# A nanobody on a nucleotidyl transferase domain, position by position

The target is a polymerase nucleotidyl transferase domain-containing protein from Micromonospora sp. TSRI0369.

Target sequence: MTISGMKRQRAALLVEQFLERLDQLQDEWPLRLVTEVCVFGSFARGAPEPADVDLDIEFDGTDWQFASERAQALSAGRDPHGDLRRPLVGRTRGCQLVYNMRARADFDLTLL

Starting nanobody, numbered sequentially along the chain: EVQLVESGGGLVQAGGSLRLSCVASGITIEGFQMAWYRQPPGNERDWVATIHSDDTEYADSVKGRFTVSRDNAKNTLYLQMNSLEPEDTATYYCWDPDLNIWGQGTLVTVSS

Predicted starting complex, target first:
Amino acid sequence: MTISGMKRQRAALLVEQFLERLDQLQDEWPLRLVTEVCVFGSFARGAPEPADVDLDIEFDGTDWQFASERAQALSAGRDPHGDLRRPLVGRTRGCQLVYNMRARADFDLTLL
Amino acid sequence: EVQLVESGGGLVQAGGSLRLSCVASGITIEGFQMAWYRQPPGNERDWVATIHSDDTEYADSVKGRFTVSRDNAKNTLYLQMNSLEPEDTATYYCWDPDLNIWGQGTLVTVSS
Repeated sequence: MTISGMKRQRAALLVEQFLERLDQLQDEWPLRLVTEVCVFGSFARGAPEPADVDLDIEFDGTDWQFASERAQALSAGRDPHGDLRRPLVGRTRGCQLVYNMRARADFDLTLL
Repeated sequence: EVQLVESGGGLVQAGGSLRLSCVASGITIEGFQMAWYRQPPGNERDWVATIHSDDTEYADSVKGRFTVSRDNAKNTLYLQMNSLEPEDTATYYCWDPDLNIWGQGTLVTVSS
């Protein structure tokens, strides 16, 4: 069964809100590690009713403090990227987040 | 297509050993966080082990008995399970937390 998408205007609003939050918080830990954000998937290809807004958050994965925090979250059964995700999207539905995809997969990423 | 496929599960007597494999396709796993989880019958998924670069961490219940490793040339994550106990009976999953990709799981049954 295919889930109906959202209107493109709503998807664009989600991206706009995401970028506004990032701008407000980019000097705070750990968001200061974010180096770029990209869109991909149906929204990035111009779909009029994308199922989701797919976002790739690129961040400095070599930072030892954040690597330790992510490992600790995993060992506690928690989302290792929660400190990036929660400030940027909170409880908002419609965004699907992945992290550091540029180096790992041959996806068509559009820089925001 | 991006996917994780676990294999190597089966029926084993208590005290025995198994090695599980998780083959990644469409993404590289070298240098990135990967985790093993398990879901005992009728229970929630529990964290088992994490690997990040050369560092590994284990749940207390498996420490000393289980070892995570990977073969970067084969793009494969391994879980070596020794001294198996009936309480290790579960479906075992590998997980890529950066991309939020789970495998479909492989069943391990430990009999007395």

The structures and the effects on binding described here all come from a structure prediction model's view of the interface; none of them has been measured.

## CDR3 and CDR1 around Arg104

The first round makes one change, D98L, in CDR3 of the binder. Asp98 hydrogen-bonds to the target's His81 and packs on it, pairs backbone to backbone with Tyr99, and forms a salt bridge with Arg104. The variant ranks worse than the starting design, which remains the running best. The model offers no trustworthy placement for Leu98, so its contacts can't be read. A likely reason is that leucine has no charge for Arg104 and no polar group for His81.

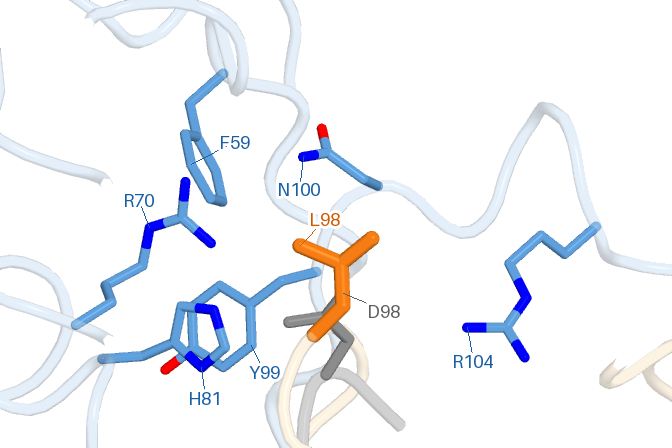
Close-up of D98L, with the old side chain in gray, the new one in orange and target residues Phe59, Arg70, His81, Tyr99, Asn100 and Arg104 in blue. The close-ups each come from a single predicted structure, whose polar contacts are dashed; only those that persist from model to model count as bonds in the text.

The next round pairs T28F in CDR1 with D96E in CDR3. Both old residues meet Arg104, which sits in a target loop: Thr28 packs on it and hydrogen-bonds to it through its own backbone, while Asp96 forms a salt bridge with it. The pair scores below the running best and is dropped. Neither new residue is placed with confidence. Glutamate keeps the negative charge of aspartate on a longer side chain, and phenylalanine is much bulkier than threonine, but with both changed at once the loss can't be assigned to either.

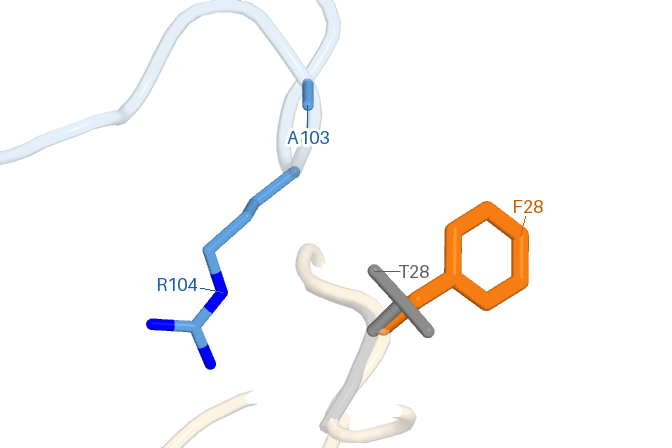
Close-up of T28F laid onto the earlier design's pose, with target residues Ala103 and Arg104.

P97G comes next, at the CDR3 position between the two aspartates. Pro97 packs on Leu74, in a target helix, and on Pro80, in a loop. Glycine here ranks worse, and the starting design still leads. The variant's pose is too uncertain to interpret, but glycine has no side chain to fill the space and makes the loop more flexible, which probably counts against it.

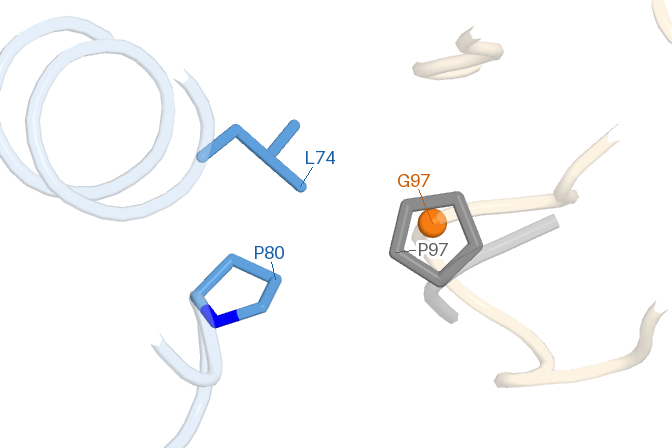
Close-up of P97G laid onto the earlier design's pose, with target residues Leu74 and Pro80.

D96S then changes Asp96 on its own, again removing a residue whose contact is the salt bridge with Arg104. The result scores below the running best, so Asp96 stays. Ser96 has no reliable modelled position. Serine is polar but uncharged, so losing the attraction to Arg104 is the simplest inference.

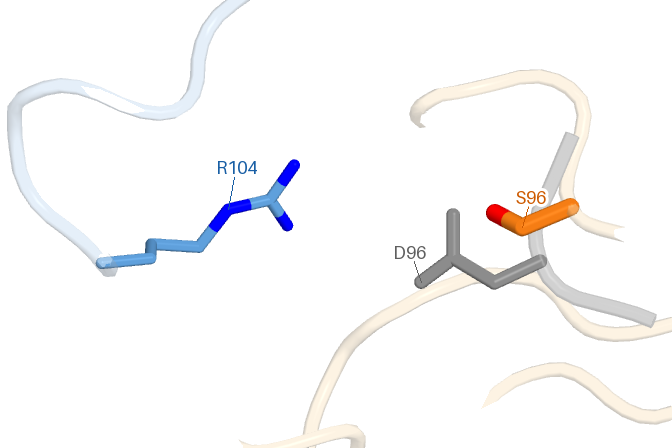
Close-up of D96S, with target residue Arg104.

## CDR1 and CDR2 near Leu74

This round combines Q33F in CDR1 with D55Y in CDR2. Gln33 packs on Leu74 alone, and Asp55 has no steady contact with the target. The pair ranks better than the starting design and becomes the running best. Phe33 now packs on Ala67, Arg70, Ala71 and Leu74, all on helices, and Tyr55 packs on Ala71. Two aromatic side chains plausibly suit this largely nonpolar patch better than an amide and a carboxylate do, though the round doesn't show how much each contributes.

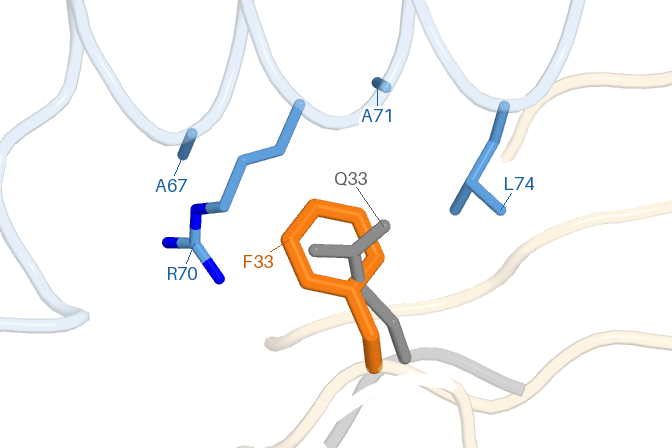
Close-up of Q33F, with target residues Ala67, Arg70, Ala71 and Leu74.

## CDR3 from Pro97 to Leu99, with CDR1 and CDR2 alongside

D98E returns to Asp98, which in the running best holds His81, Tyr99 and Arg104 much as before. The longer acid ranks worse and is not kept. Glu98 reaches salt bridges with both Arg70 and Arg104 and keeps its contacts with Tyr99, but it loses the hydrogen bond to His81. Charge alone therefore seems not to be enough here; the shorter acid appears to fit better.

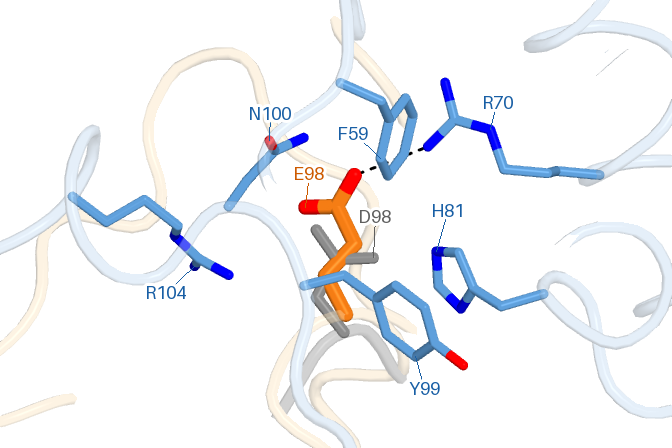
Close-up of D98E, with target residues Phe59, Arg70, His81, Tyr99, Asn100 and Arg104.

L99H changes the neighbouring CDR3 residue, a leucine that packs on the target's Val98 and Met101. The variant scores far below the running best, which is unchanged. His99 has no dependable pose. Histidine is more polar than leucine, a probable handicap beside two nonpolar residues.

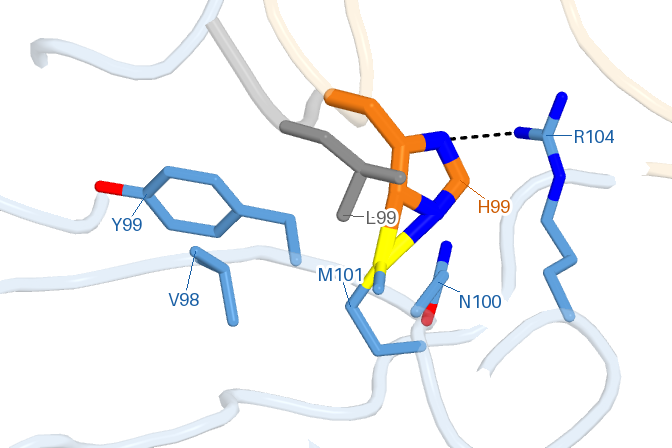
Close-up of L99H, with target residues Val98, Tyr99, Asn100, Met101 and Arg104.

Next, T28R and F33Q are made together in CDR1. Thr28 still touches Arg104 through its backbone and side chain, and Phe33 covers Ala67, Arg70, Ala71 and Leu74. This pair ranks worse, so Thr28 and Phe33 both remain. The model is unsure of both replacements. Arginine would bring a positive charge towards Arg104, and glutamine gives up an aromatic surface; either could contribute, and the round doesn't separate them.

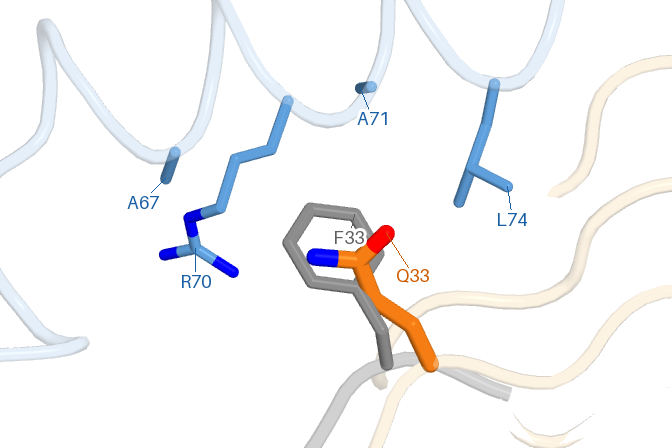
Close-up of F33Q, with target residues Ala67, Arg70, Ala71 and Leu74.

P97L puts a larger nonpolar residue where Pro97 packs on Leu74. It scores below the running best and is set aside. There is no confident view of Leu97. Leucine keeps the greasy character but not proline's stiff backbone, so rigidity may matter at this position, as the glycine variant also suggests.

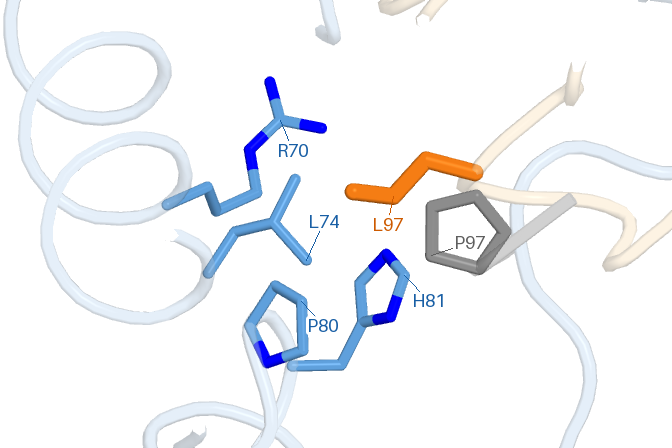
Close-up of P97L, with target residues Arg70, Leu74, Pro80 and His81.

Y55R in CDR2 and L99Q in CDR3 are then tried as a pair. Tyr55 packs on Ala71, and Leu99 on Val98 and Met101. The design ranks far worse, and the running best holds. Neither new side chain is placed reliably. Both changes put polar groups against nonpolar neighbours, a reasonable suspicion for the loss, but their shares are unknown.

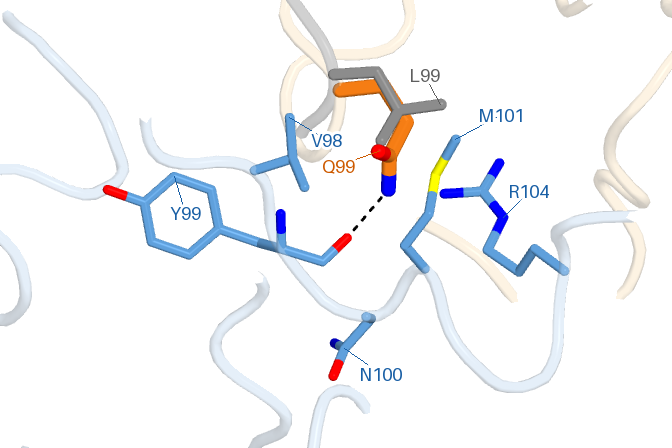
Close-up of L99Q, with target residues Val98, Tyr99, Asn100, Met101 and Arg104.

## The CDR2 edge near Ser75

E57F is a single change in CDR2, where Glu57 only grazes Ser75 on a target helix. The variant scores far above the running best and replaces it. Phe57 packs on Ala67, Ser68 and Ala71. Elsewhere, Phe33 shifts its packing from Ala67 and Ala71 towards Pro80 and His81, the side chain of His52 hydrogen-bonds to the backbone of Gly61, and Pro97 no longer packs on Leu74. A broad aromatic ring probably suits this alanine-lined surface better than a charged side chain with little to hold.

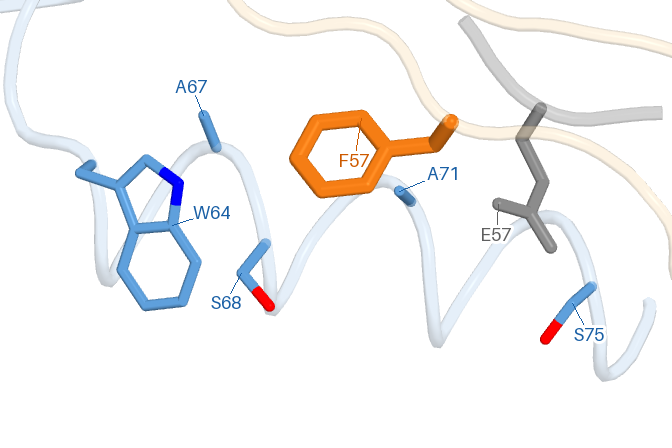
Close-up of E57F, with target residues Trp64, Ala67, Ser68, Ala71 and Ser75.

## CDR1, CDR2 and CDR3 around Arg104 and Met101

T28R returns, now with S53D in CDR2. Thr28 has its familiar backbone and packing contacts with Arg104, and Ser53 lies only lightly against Thr62. The pair ranks far worse and is not carried forward. Arg28 keeps the backbone hydrogen bonds but not the packing, Asp53 touches Thr62 no more than serine does, and Ile27 loses Phe107. Asp98 gains a salt bridge with Arg104, evidently without rescuing the design. Repulsion between two arginines is one plausible cost, though S53D can't be excluded as a source of the loss.

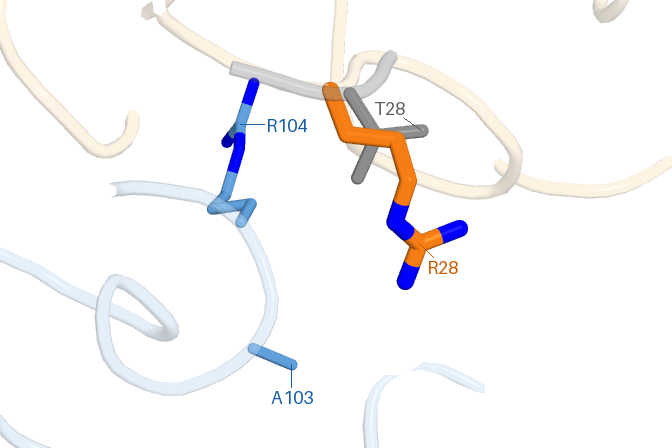
Close-up of T28R, with target residues Ala103 and Arg104.

L99A trims Leu99, which packs on Met101 in the running best. The smaller residue scores far below, and leucine is retained. Ala99 still meets Met101, and Asp98 gains a salt bridge with Arg104, but Ile27 leaves Phe107, Phe33 leaves His81 and His52 loses its hydrogen bond to Arg70. Alanine is nonpolar too, so side-chain size, not just greasiness, appears to count here.

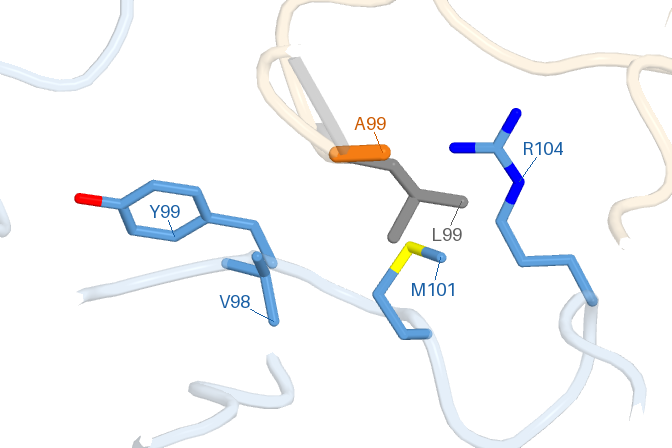
Close-up of L99A, with target residues Val98, Tyr99, Met101 and Arg104.

## CDR2, CDR1 and Pro97 revisited

Y55D and F57E together put acids back into CDR2. In the running best, Tyr55 packs on Trp64 and Ala67, and Phe57 on Ala67, Ser68 and Ala71. The double change ranks far worse, so both aromatics stay. Asp55 finds no steady contact, and Glu57 merely brushes Ser75. Phe33 moves back onto Ala71 and Pro97 onto Leu74, but this does not offset the loss. Small or charged side chains seem poor substitutes for aromatic surface here, although the split between the two positions is unresolved.

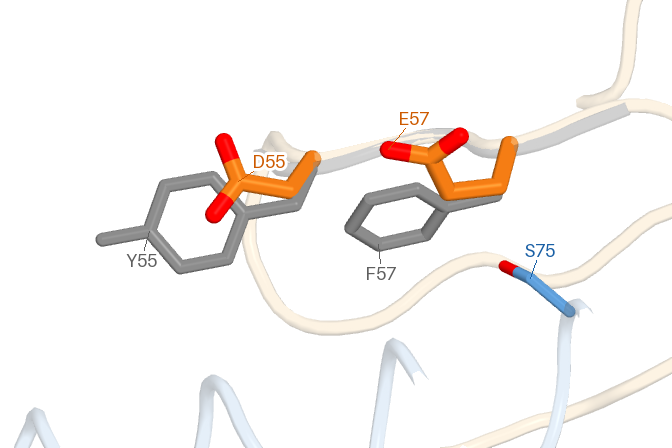
Close-up of F57E and Y55D, with the old binder laid onto the new pose and target residue Ser75.

I27Q and F32E both fall in CDR1. Ile27 packs on Arg104 and Phe107, and Phe32 on Ala103 and Arg104. The pair scores far below the running best and is discarded. Glu32 does form a salt bridge with Arg104, but Gln27 hardly reaches the target, and contacts made by Thr28, Phe33 and His52 are lost elsewhere. The likely lesson is that one added charge pair doesn't repay the lost nonpolar packing, with the two changes not separable.

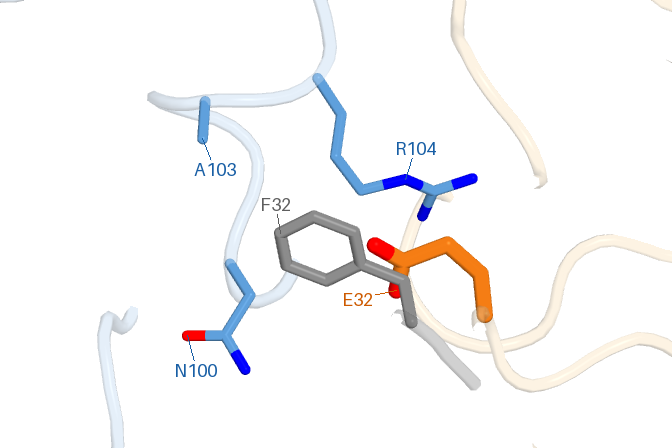
Close-up of F32E, with target residues Asn100, Ala103 and Arg104.

P97N tests a polar residue at Pro97, which in this pose sits only loosely by Pro80 and His81. The variant ranks far worse, leaving proline in place. Asn97 actually packs on Pro80 and hydrogen-bonds to His81, so its own contacts don't explain the drop. Phe33 does lose its packing on both of those residues, and Thr28 its packing on Arg104. Loss of proline's stiffness is again a possible reason.

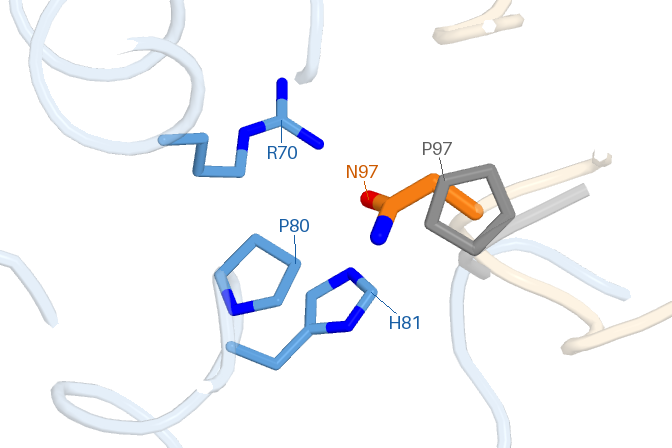
Close-up of P97N, with target residues Arg70, Pro80 and His81.

## CDR1 and CDR2 beside Leu74 and Gly61

A35F and Y55M are made together. Ala35, in CDR1, makes only slight contact with Leu74, while Tyr55 packs on Trp64 and Ala67. The pair scores far below the running best, and neither change is kept. With no confident pose for either residue, the contacts give no explanation. Phenylalanine is far larger than alanine and methionine lacks an aromatic ring, but which matters more is unknown.

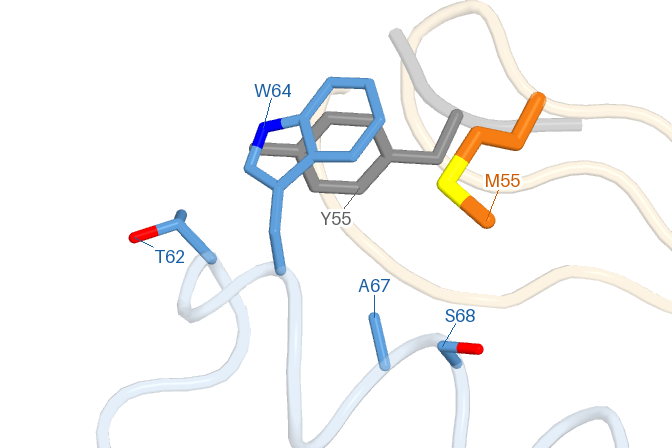
Close-up of Y55M, with target residues Thr62, Trp64, Ala67 and Ser68.

H52V changes a CDR2 histidine that packs on Gly61, hydrogen-bonds to its backbone, and hydrogen-bonds to Arg70. The variant ranks better than the running best and takes its place. Val52 packs on Ala67, while Trp95 gives up Leu74 and Asp98 gives up a salt bridge with Arg70. Since polar contacts disappear, the gain plausibly comes from setting a compact nonpolar side chain against Ala67.

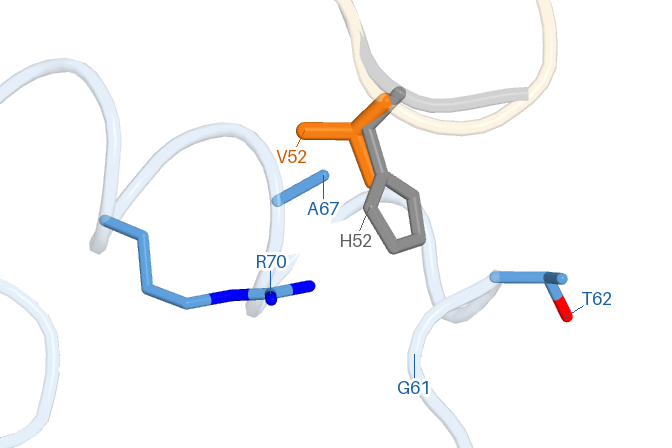
Close-up of H52V, with target residues Gly61, Thr62, Ala67 and Arg70.

## The final design

The overall best is this H52V design, which also carries Q33F, D55Y and E57F. It is predicted to rank far better than the starting nanobody, and its modelled interface is confident.

Final sequence: EVQLVESGGGLVQAGGSLRLSCVASGITIEGFFMAWYRQPPGNERDWVATIVSDYTFYADSVKGRFTVSRDNAKNTLYLQMNSLEPEDTATYYCWDPDLNIWGQGTLVTVSS

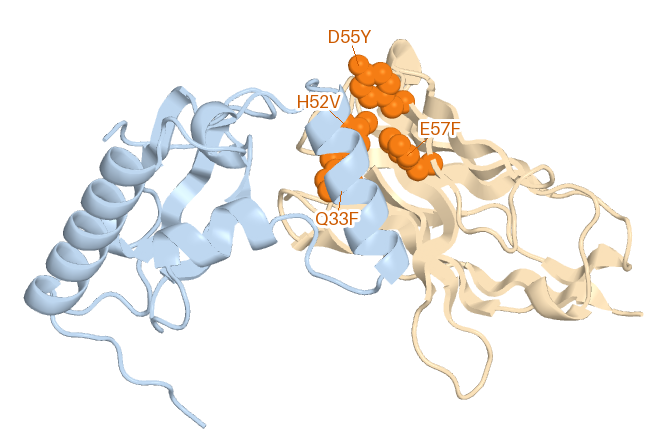
The whole final complex, with the target in pale blue, the binder in pale orange and the side chains that differ from the start as orange spheres.

## What this target wants from a binder

The predictions favor nonpolar and aromatic side chains from CDR1 and CDR2 against the helical surface around Ala67, Ala71 and Leu74. The clearest evidence is at positions 57 and 52, where phenylalanine and valine each improve the design alone. Phenylalanine at 33 and tyrosine at 55 fit the same pattern, but both were only ever changed alongside another residue, so their separate worth is uncertain.

In CDR3, the predictions favor keeping Asp96 for Arg104 and Asp98 for His81, Tyr99 and Arg104. Serine at 96 and leucine or glutamate at 98 all rank worse, so at 98 a negative charge is not sufficient by itself. Position 97 favors proline over glycine, leucine and asparagine, perhaps for its rigidity. Position 99 favors leucine: alanine and histidine are each far worse alone, and glutamine fails as part of a pair.

Around Arg104, Thr28, Ile27 and Phe32 look worth keeping, though they too were tested only in pairs. What the predictions advise against is placing polar or charged groups on the alanine-rich helix, shrinking Leu99, or counting on a new salt bridge or hydrogen bond to make up for packing lost elsewhere.